# Fitting a minibinder to a peroxidase-related enzyme

How does a small protein grip a surface where charged and oily side chains lie side by side? This site, on a peroxidase-related enzyme from Micrococcales, mixes arginine, lysine and acidic residues with phenylalanine, leucine and valine. A binder has to cover the nonpolar carbon while leaving each charge either a partner or access to water. All structures and outcomes here are computed predictions, and none has been checked by experiment.

Target sequence: MEVPAEDELTEEQRASFASKASTNSVYFRMLSLTPGVTRARSELDNAIFLPRDGMPKAERELAAAVTSKVNDCIYCASVHARKAAGFSKREEEVDALLAAQLERNADWISADLAPLAEGQDERWSAIVTAAAELSRPRPALGAAHLEALRAQGLDDHEITDLLTASAFFAWANRLMLSLGDPSLPDAA

Starting binder, 66 residues: QTLEELKAEFGRKADAYLKENPDVEDPMYALLNLIENFGYEKGLDLPLPIFLEFQKVVEEVIKKNQ

Here is the predicted structure of the unmutated complex.
């Protein structure tokens, strides 16, 4: 597929992004070939990550990072883990998540996701585990995970925020991995 | 460019952003995103320790503009 050049984008394509900086991204320029979908994606991203009510912003970012770790989308995992650290100030916990090693089969799928929760307190362990199990190729989120989240004080709104952030990144990771991660220029 | 020079340059961009967008709903969220865009524009890797150095600048800029 040919990547649209920055100067070839239509007004509709430019308006579809959440940020003008998206025009720098090969990935977003490719998505904008379907500008209606790209606009809806931008609106959903804002609806997931900007609200002040519901699940705390750090924990929504954490859920996105966990899903990205499960799917081996290194760029997405790093970006959202950094935001989780930024909002929470929990550097050691985020470092542990980023450092977690998953043993993967020939299809790059890990049967054991427990390493993602190592080094986390009870609340973040429940969040990480729920996001990870939801993100399996066949989702394995169940009643015990919901009970653990409720035991940590999450209500149904907050649990839904977690699930939507995680599921949104399952969608995003598939597209990022298939169309290529956004590249950064090498430091000269 | 040294890390300190990059942080100073970013701090000027962050300050300008808040002045241009005084009603932004979530200044912290917006400026954390600005770190990512700055890294992209500069071709910088942002490992967590480096990202958090830029976040200290974000916090200073927000405090100065309150």
């Amino acid at each position: 597929m040919e990547v649209p050049a920055e100067d070839e984008l239509t007004e509709e394509q430019r308006a579809s992004f959440a940020s003008k900086a998206s025009t720098n991204s090969v990935y977003f320029r490719m998505l904008s070939l379907t500008p209606g979908v790209t606009r809806a994606r931008s609106e959903l991203d804002n609806a997931i990550f900007l609200p002040r009510d519901g699940m705390p912003k750090a924990e929504r970012e954490l859920a996105a990072a966990v899903t990205s770790k499960v799917n081996d989308c290194i760029y997405c995992a790093s970006v959202h883990a950094r935001k989780a650290a930024g909002f929470s100030k929990r550097e050691e916990e985020v470092d542990a998540l980023l450092a977690a090693q998953l043993e993967r089969n020939a299809d790059w799928i890990s049967a054991d996701l427990a390493p993602l929760a190592e080094g986390q307190d009870e609340r973040w362990s429940a969040i990480v585990t729920a996001a990870a199990e939801l993100s399996r190729p066949r989702p394995a989120l169940g009643a015990a995970h919901l009970e653990a989240l409720r035991a940590q004080g999450l209500d149904d709104h907050e649990i839904t925020d977690l699930l939507t952030a995680s599921a949104f990144f399952a969608w995003a990771n598939r597209l990022m991995l298939s169309l290529g991660d956004p590249s950064l220029p090498d430091a000269a | 460019q040294t890390l300190e020079e990059l942080k100073a340059e970013f701090g000027r961009k962050a300050d300008a952003y808040l002045k241009e967008n005084p009603d932004v709903e979530d200044p912290m969220y917006a400026l954390l995103n600005l770190i990512e865009n700055f890294g992209y524009e500069k071709g910088l890797d942002l490992p967590l320790p480096i990202f958090l150095e830029f976040q200290k600048v974000v916090e200073e800029v927000i405090k100065k503009n309150q």

The binder presents helix 2, helix 3 and the loop that joins them. Helix 2 runs from the target's F49, L50 and F87, past K83 and R82, to A21 and N24. The loop meets the target's R82, and helix 3 lies along the target's stretch from R82 to V94. Each trial makes one swap in the parent, meaning the best design so far, and is compared with it.

## The outer turns of helix 3

Trial 1 makes the swap E59→H, and predicted binding is weaker. In the parent, the binder's E59 forms a salt bridge with K89 in a target loop. Histidine is shorter and mostly neutral, so it cannot offer the lysine an opposite charge. The variant has no reliable placement on the target, and E59 stays.

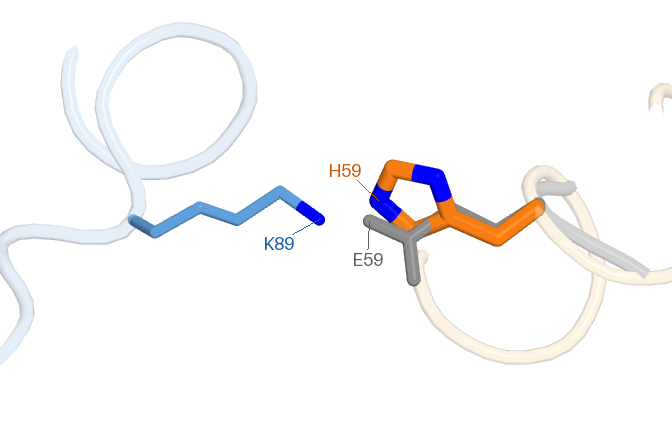
E59→H near the target's K89, with the variant laid onto the parent's pose; the old side chain is gray, the new one orange and target residues blue. These views use one predicted model apiece and draw its polar contacts as dashes; the description keeps to bonds found in a majority of the models.

With E59→R, trial 2 is predicted to bind more weakly than the parent. Arginine has ample reach, but it would bring a positive charge toward the target's positive K89. Repulsion is a plausible cost on top of the missing salt bridge, though the pose is too uncertain to show it.

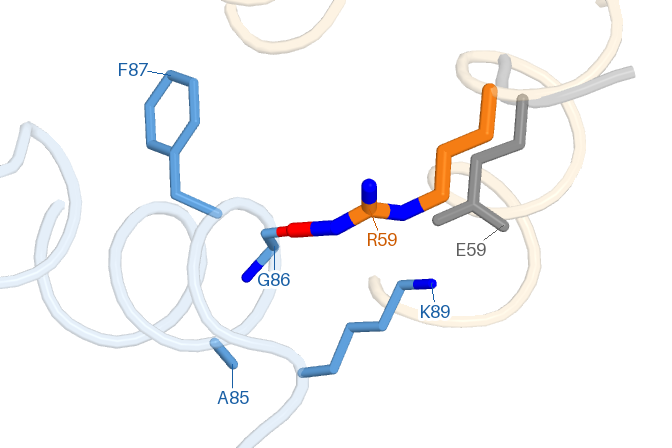
E59→R with the target's A85, G86, F87 and K89.

Trial 3 tries E59→S, for which predicted binding is weaker. Serine is small and uncharged, and the complex again lacks a dependable pose. Since a ring, a long cation and a small hydroxyl all fall short, the simplest inference is that the negative charge facing the target's K89 matters. The parent keeps its glutamate.

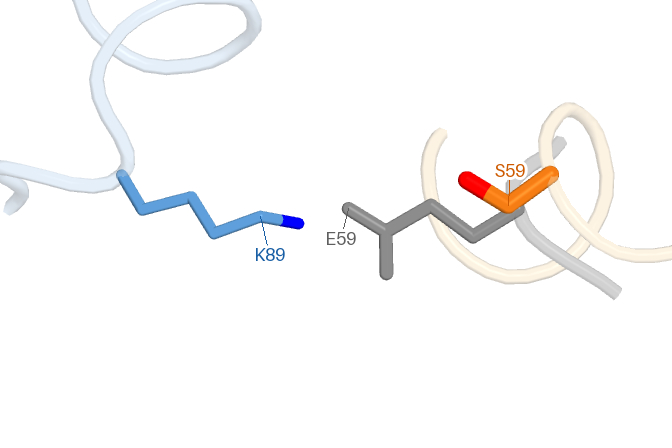
E59→S with the target's K89.

In trial 4, L52→I gives a design predicted to bind more weakly. The binder's L52, on helix 3, rests against the target's E91. Isoleucine has the same atoms but branches next to the backbone, which changes its outline and suits a helix less well. Either could matter, but no trustworthy pose emerges to separate them. L52 is retained.

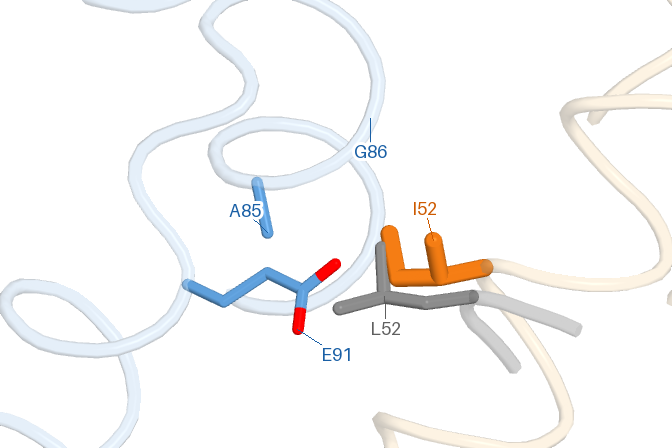
L52→I with the target's A85, G86 and E91.

## The start of helix 2 and the connecting loop

Trial 5 introduces M28→E, and predicted binding is stronger. The binder's M28, early in helix 2, lies against the target's F87, whereas the glutamate only grazes that ring. Next door, the binder's Y29 gains a hydrogen bond to the target's E61 and close contact with both E61 and K83. The benefit may come from this better seating of the tyrosine. An acidic residue also tends to stabilize a helix's first turn, where it complements the helix dipole. E28 is carried forward.

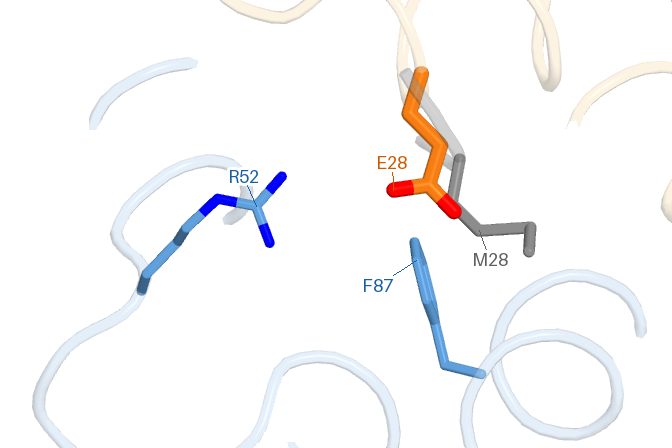
M28→E with the target's R52 and F87.

P47→L, in trial 6, is predicted to bind much more weakly. The binder's P47 sits in the loop before helix 3 and has no lasting contact with the target, yet the leucine variant cannot be placed with confidence. Lost contacts at this position therefore do not explain the result. Proline restricts the backbone, and it may hold the neighboring L46 and L48 in position. It remains in the parent.

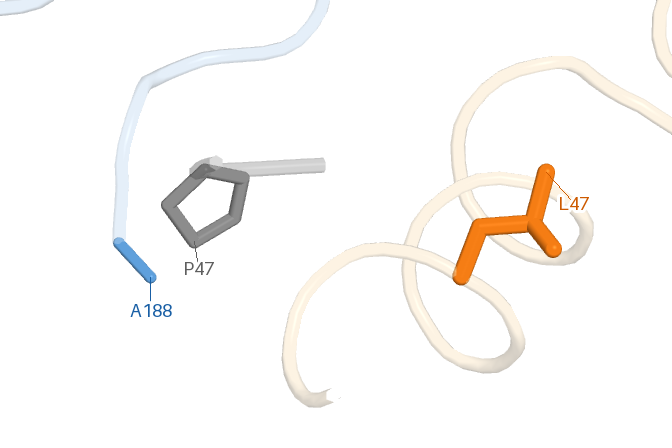
P47→L near the target's A188, with the variant laid onto the parent's pose.

Trial 7 swaps Y29→I, and predicted binding is much weaker. In the parent, this helix 2 tyrosine nestles among the target's F49, L50, E61, K83 and F87, and hydrogen-bonds to E61 and K83. Its ring suits the nonpolar part of that patch and its hydroxyl the charged part. Isoleucine lacks the reach, the flat face and the polar tip, and no convincing complex forms. The swap cannot tell us which loss matters most. Y29 stays.

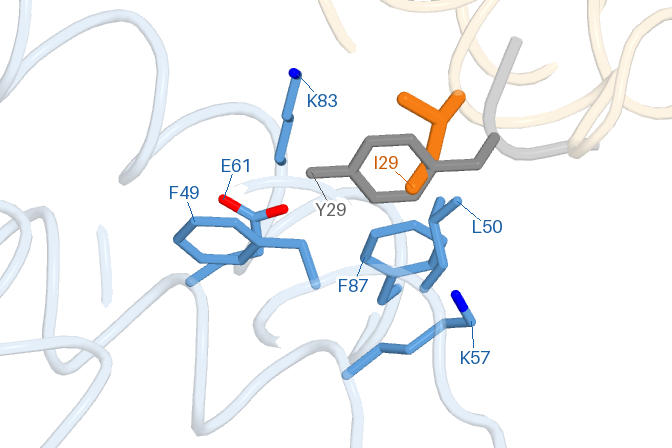
Y29→I with the target's F49, L50, K57, E61, K83 and F87.

## Around the target's R82

For trial 8 the swap is F51→I, and the variant is predicted to bind far more weakly. The binder's F51, on helix 3, leans on the target's R82. An aromatic ring can cover an arginine's carbon chain and interact favorably with its flat, charged end. Isoleucine offers a smaller, nonaromatic surface, which may be why the pose becomes uncertain. The phenylalanine is kept.

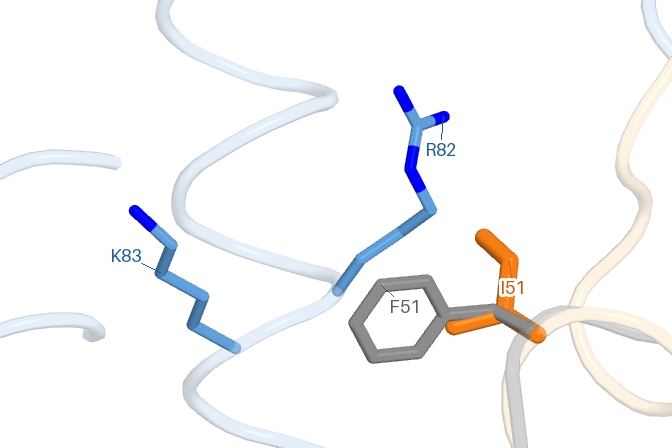
F51→I near the target's R82 and K83, with the variant laid onto the parent's pose.

Trial 9, L46→Q, yields weaker predicted binding. The binder's L46 presses against the target's R82 from the loop, while glutamine makes only glancing contact. Farther off, the target's N24 loses both its hydrogen bond with the binder's N37 and its contact with the binder's Y40. A polar amide seems to cover the arginine less well than leucine does, and the loosening may spread to helix 2. The parent is unchanged.

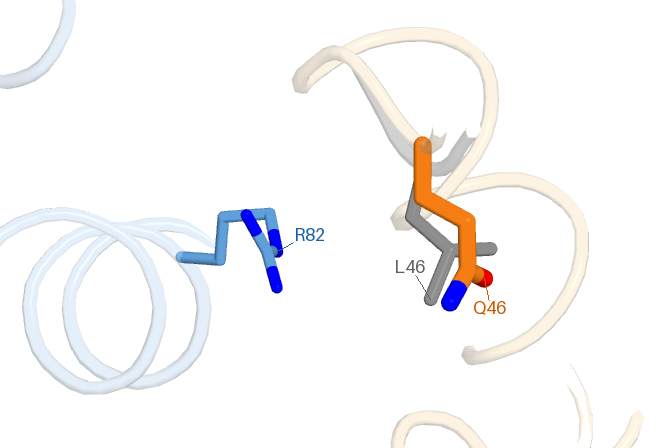
L46→Q with the target's R82.

Trial 10 makes D45→P, and the design is predicted to bind more tightly. Neither aspartate nor proline at this binder loop position touches the target consistently, so direct contacts do not account for the gain. Proline may stiffen the loop in a shape that presents L46 to the target's R82. Removing a negative charge could also contribute. P45 joins E28 in the new parent.

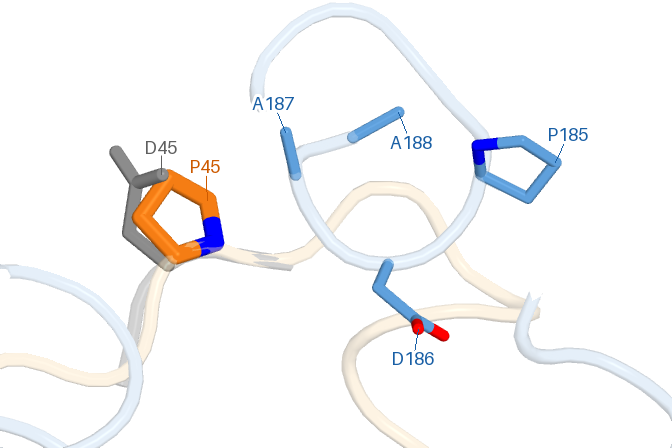
D45→P with the target's P185, D186, A187 and A188.

With L46→E in trial 11, predicted binding is far weaker. In this parent, the binder's L46 contacts the target's R82 and also hydrogen-bonds to it through the backbone. Glutamate might seem a natural partner for arginine, but it ends up against the target's Y75. The binder also loses E36's salt bridge to R82, N37's hydrogen bond to N24 and L48's contact with A85. Together with the glutamine result, this suggests that position 46 needs a nonpolar side chain, and leucine stays.

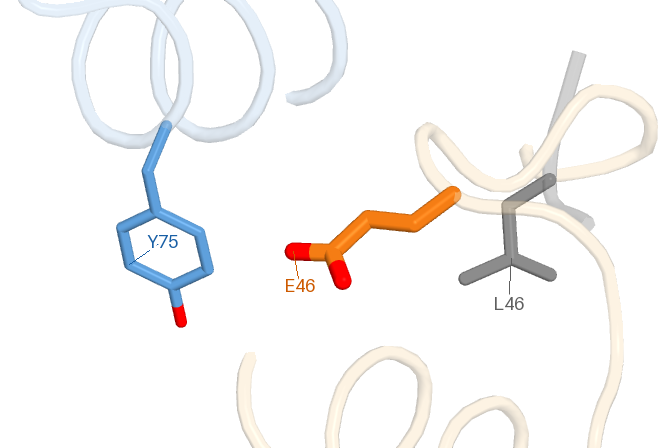
L46→E with the target's Y75, the parent binder laid onto the new pose.

## Along the target's K83 to E91

Trial 12 tests L52→V, which is predicted to bind much more weakly. The parent's leucine reaches the target's E91, while the valine variant has no well-defined position on the target. Valine is shorter than leucine and, like isoleucine, branches beside the backbone. Both results fit a preference for leucine's shape and helix-forming tendency over nonpolar character alone. L52 is kept.

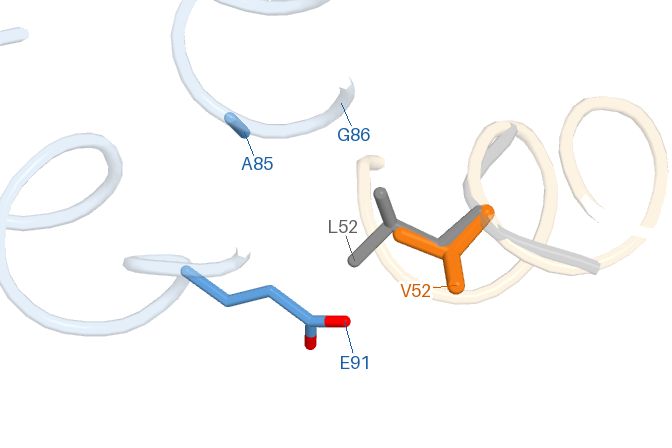
L52→V with the target's A85, G86 and E91.

In trial 13 the swap is L32→M, and predicted binding is stronger. The binder's L32, on helix 2, contacts only the target's F87, but methionine extends across K83, G86 and F87. Its longer, flexible chain probably suits the shallow surface left by a glycine. The binder's E28 also settles against F87. The gain comes even though the binder's Y29 loses close contact with the target's E61, and its Q55 loses a hydrogen bond to the backbone of the target's G86. M32 is carried forward.

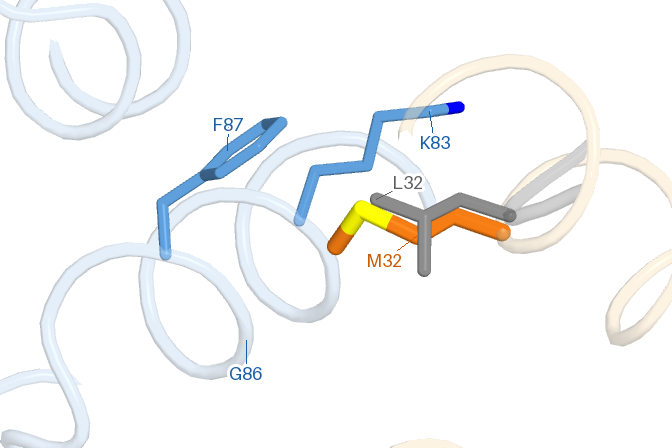
L32→M with the target's K83, G86 and F87.

## The first turn of helix 3

Trial 14 puts in F51→N, with much weaker predicted binding. Asparagine still touches the target's R82, but the binder shifts. Its Y29 gains a hydrogen bond to the target's K83, and its Y40 meets the target's P182. Meanwhile the binder gives up E28's contact with F87, N37's hydrogen bond to N24 and L46's backbone hydrogen bond to R82. The small amide apparently cannot brace the interface as the ring does, and the swap is dropped.

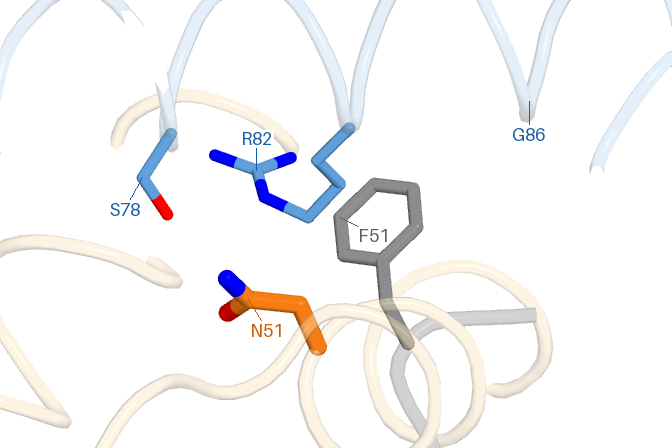
F51→N with the target's S78, R82 and G86.

F51→L in trial 15 is predicted to bind far more weakly. Leucine also keeps contact with the target's R82, and the binder's Y29 and P49 pick up the target's E61 and E91, respectively. However, the binder's E36 slips off V79, L46 no longer lies against R82, and N37 loses its hydrogen bond to N24. Isoleucine, asparagine and leucine all fare poorly here, which points to the ring's size or aromatic face as the useful feature. F51 stays.

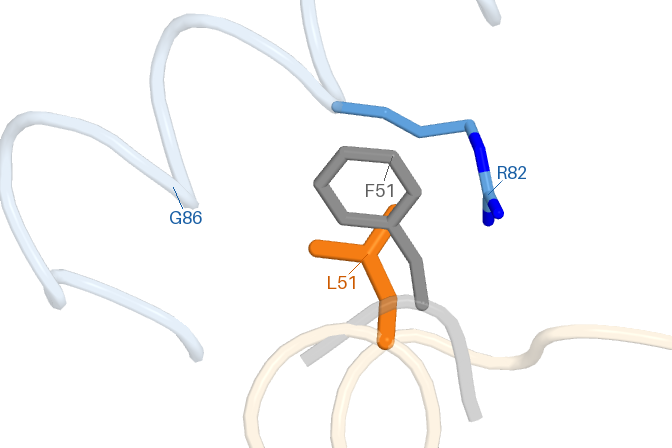
F51→L with the target's R82 and G86.

Trial 16 makes L48→N, and predicted binding is much weaker. The binder's L48, at the start of helix 3, sits in a pocket lined by the target's R82, A85, E91, V94, D95 and L98. Despite the charges around it, this pocket offers plenty of nonpolar carbon. Asparagine would fill it less completely and bury an amide that prefers water. The variant finds no reliable pose and is set aside.

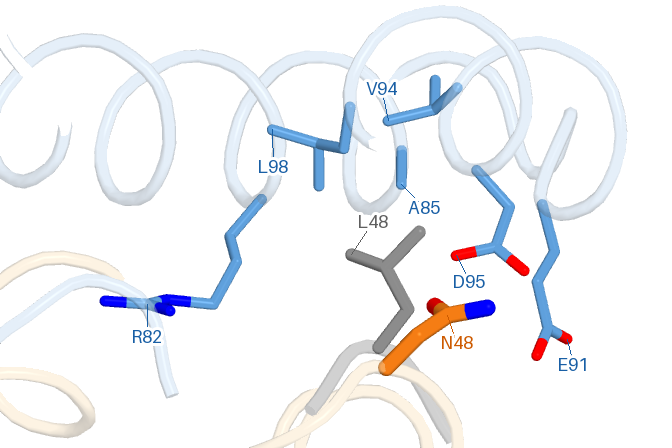
L48→N near the target's R82, A85, E91, V94, D95 and L98, with the variant laid onto the parent's pose.

Trial 17, L48→Y, is predicted to bind much more weakly than the parent. Tyrosine is larger and more rigid than leucine, and probably crowds the pocket around the target's A85, V94 and L98, although the uncertain pose cannot confirm a clash. Both replacements are polar to some degree and differ from leucine in shape, suggesting that the pocket prefers a medium-sized aliphatic group. L48 is retained.

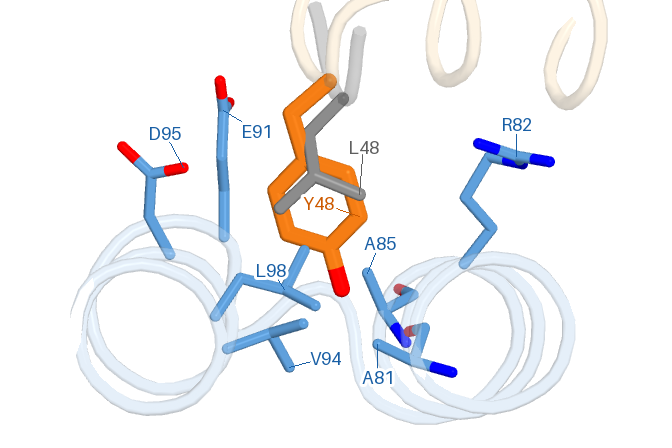
L48→Y near the target's A81, R82, A85, E91, V94, D95 and L98, with the variant laid onto the parent's pose.

## The whole interface

The best design overall is the one from trial 13, carrying M28→E + D45→P + L32→M. It is predicted to bind much more tightly than the starting binder, and its interface is modelled with confidence.

Final binder: QTLEELKAEFGRKADAYLKENPDVEDPEYALMNLIENFGYEKGLPLPLPIFLEFQKVVEEVIKKNQ

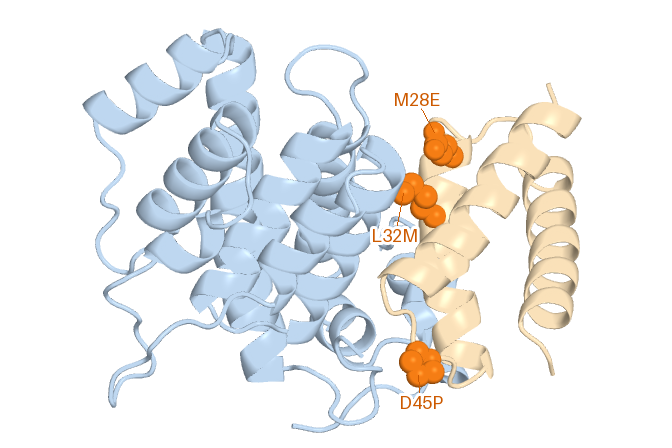
The final complex, with the target pale blue, the binder pale orange and the side chains that differ from the start as orange spheres.

The predictions favor a binder that surrounds the target's R82 with a nonpolar leucine at 46 and an aromatic ring at 51, and fills the adjacent pocket with leucine at 48. On helix 2, they favor tyrosine at 29 against the target's F49, L50, K83 and F87, a flexible methionine at 32, and glutamate over methionine at 28. Prolines at 45 and 47 are preferred, probably because they shape the loop. Helix 3 does best with leucine at 52 and an acid at 59 facing the target's K89.

The final model also pairs the binder's D26 with the target's K57, E36 with R82, N33 with K83 and N37 with N24, though no swap tests those binder positions. The predictions argue against polar side chains at 46, asparagine or tyrosine at 48, smaller nonaromatic residues at 29 and 51, branching beside the backbone at 52, and giving up the negative charge at 59.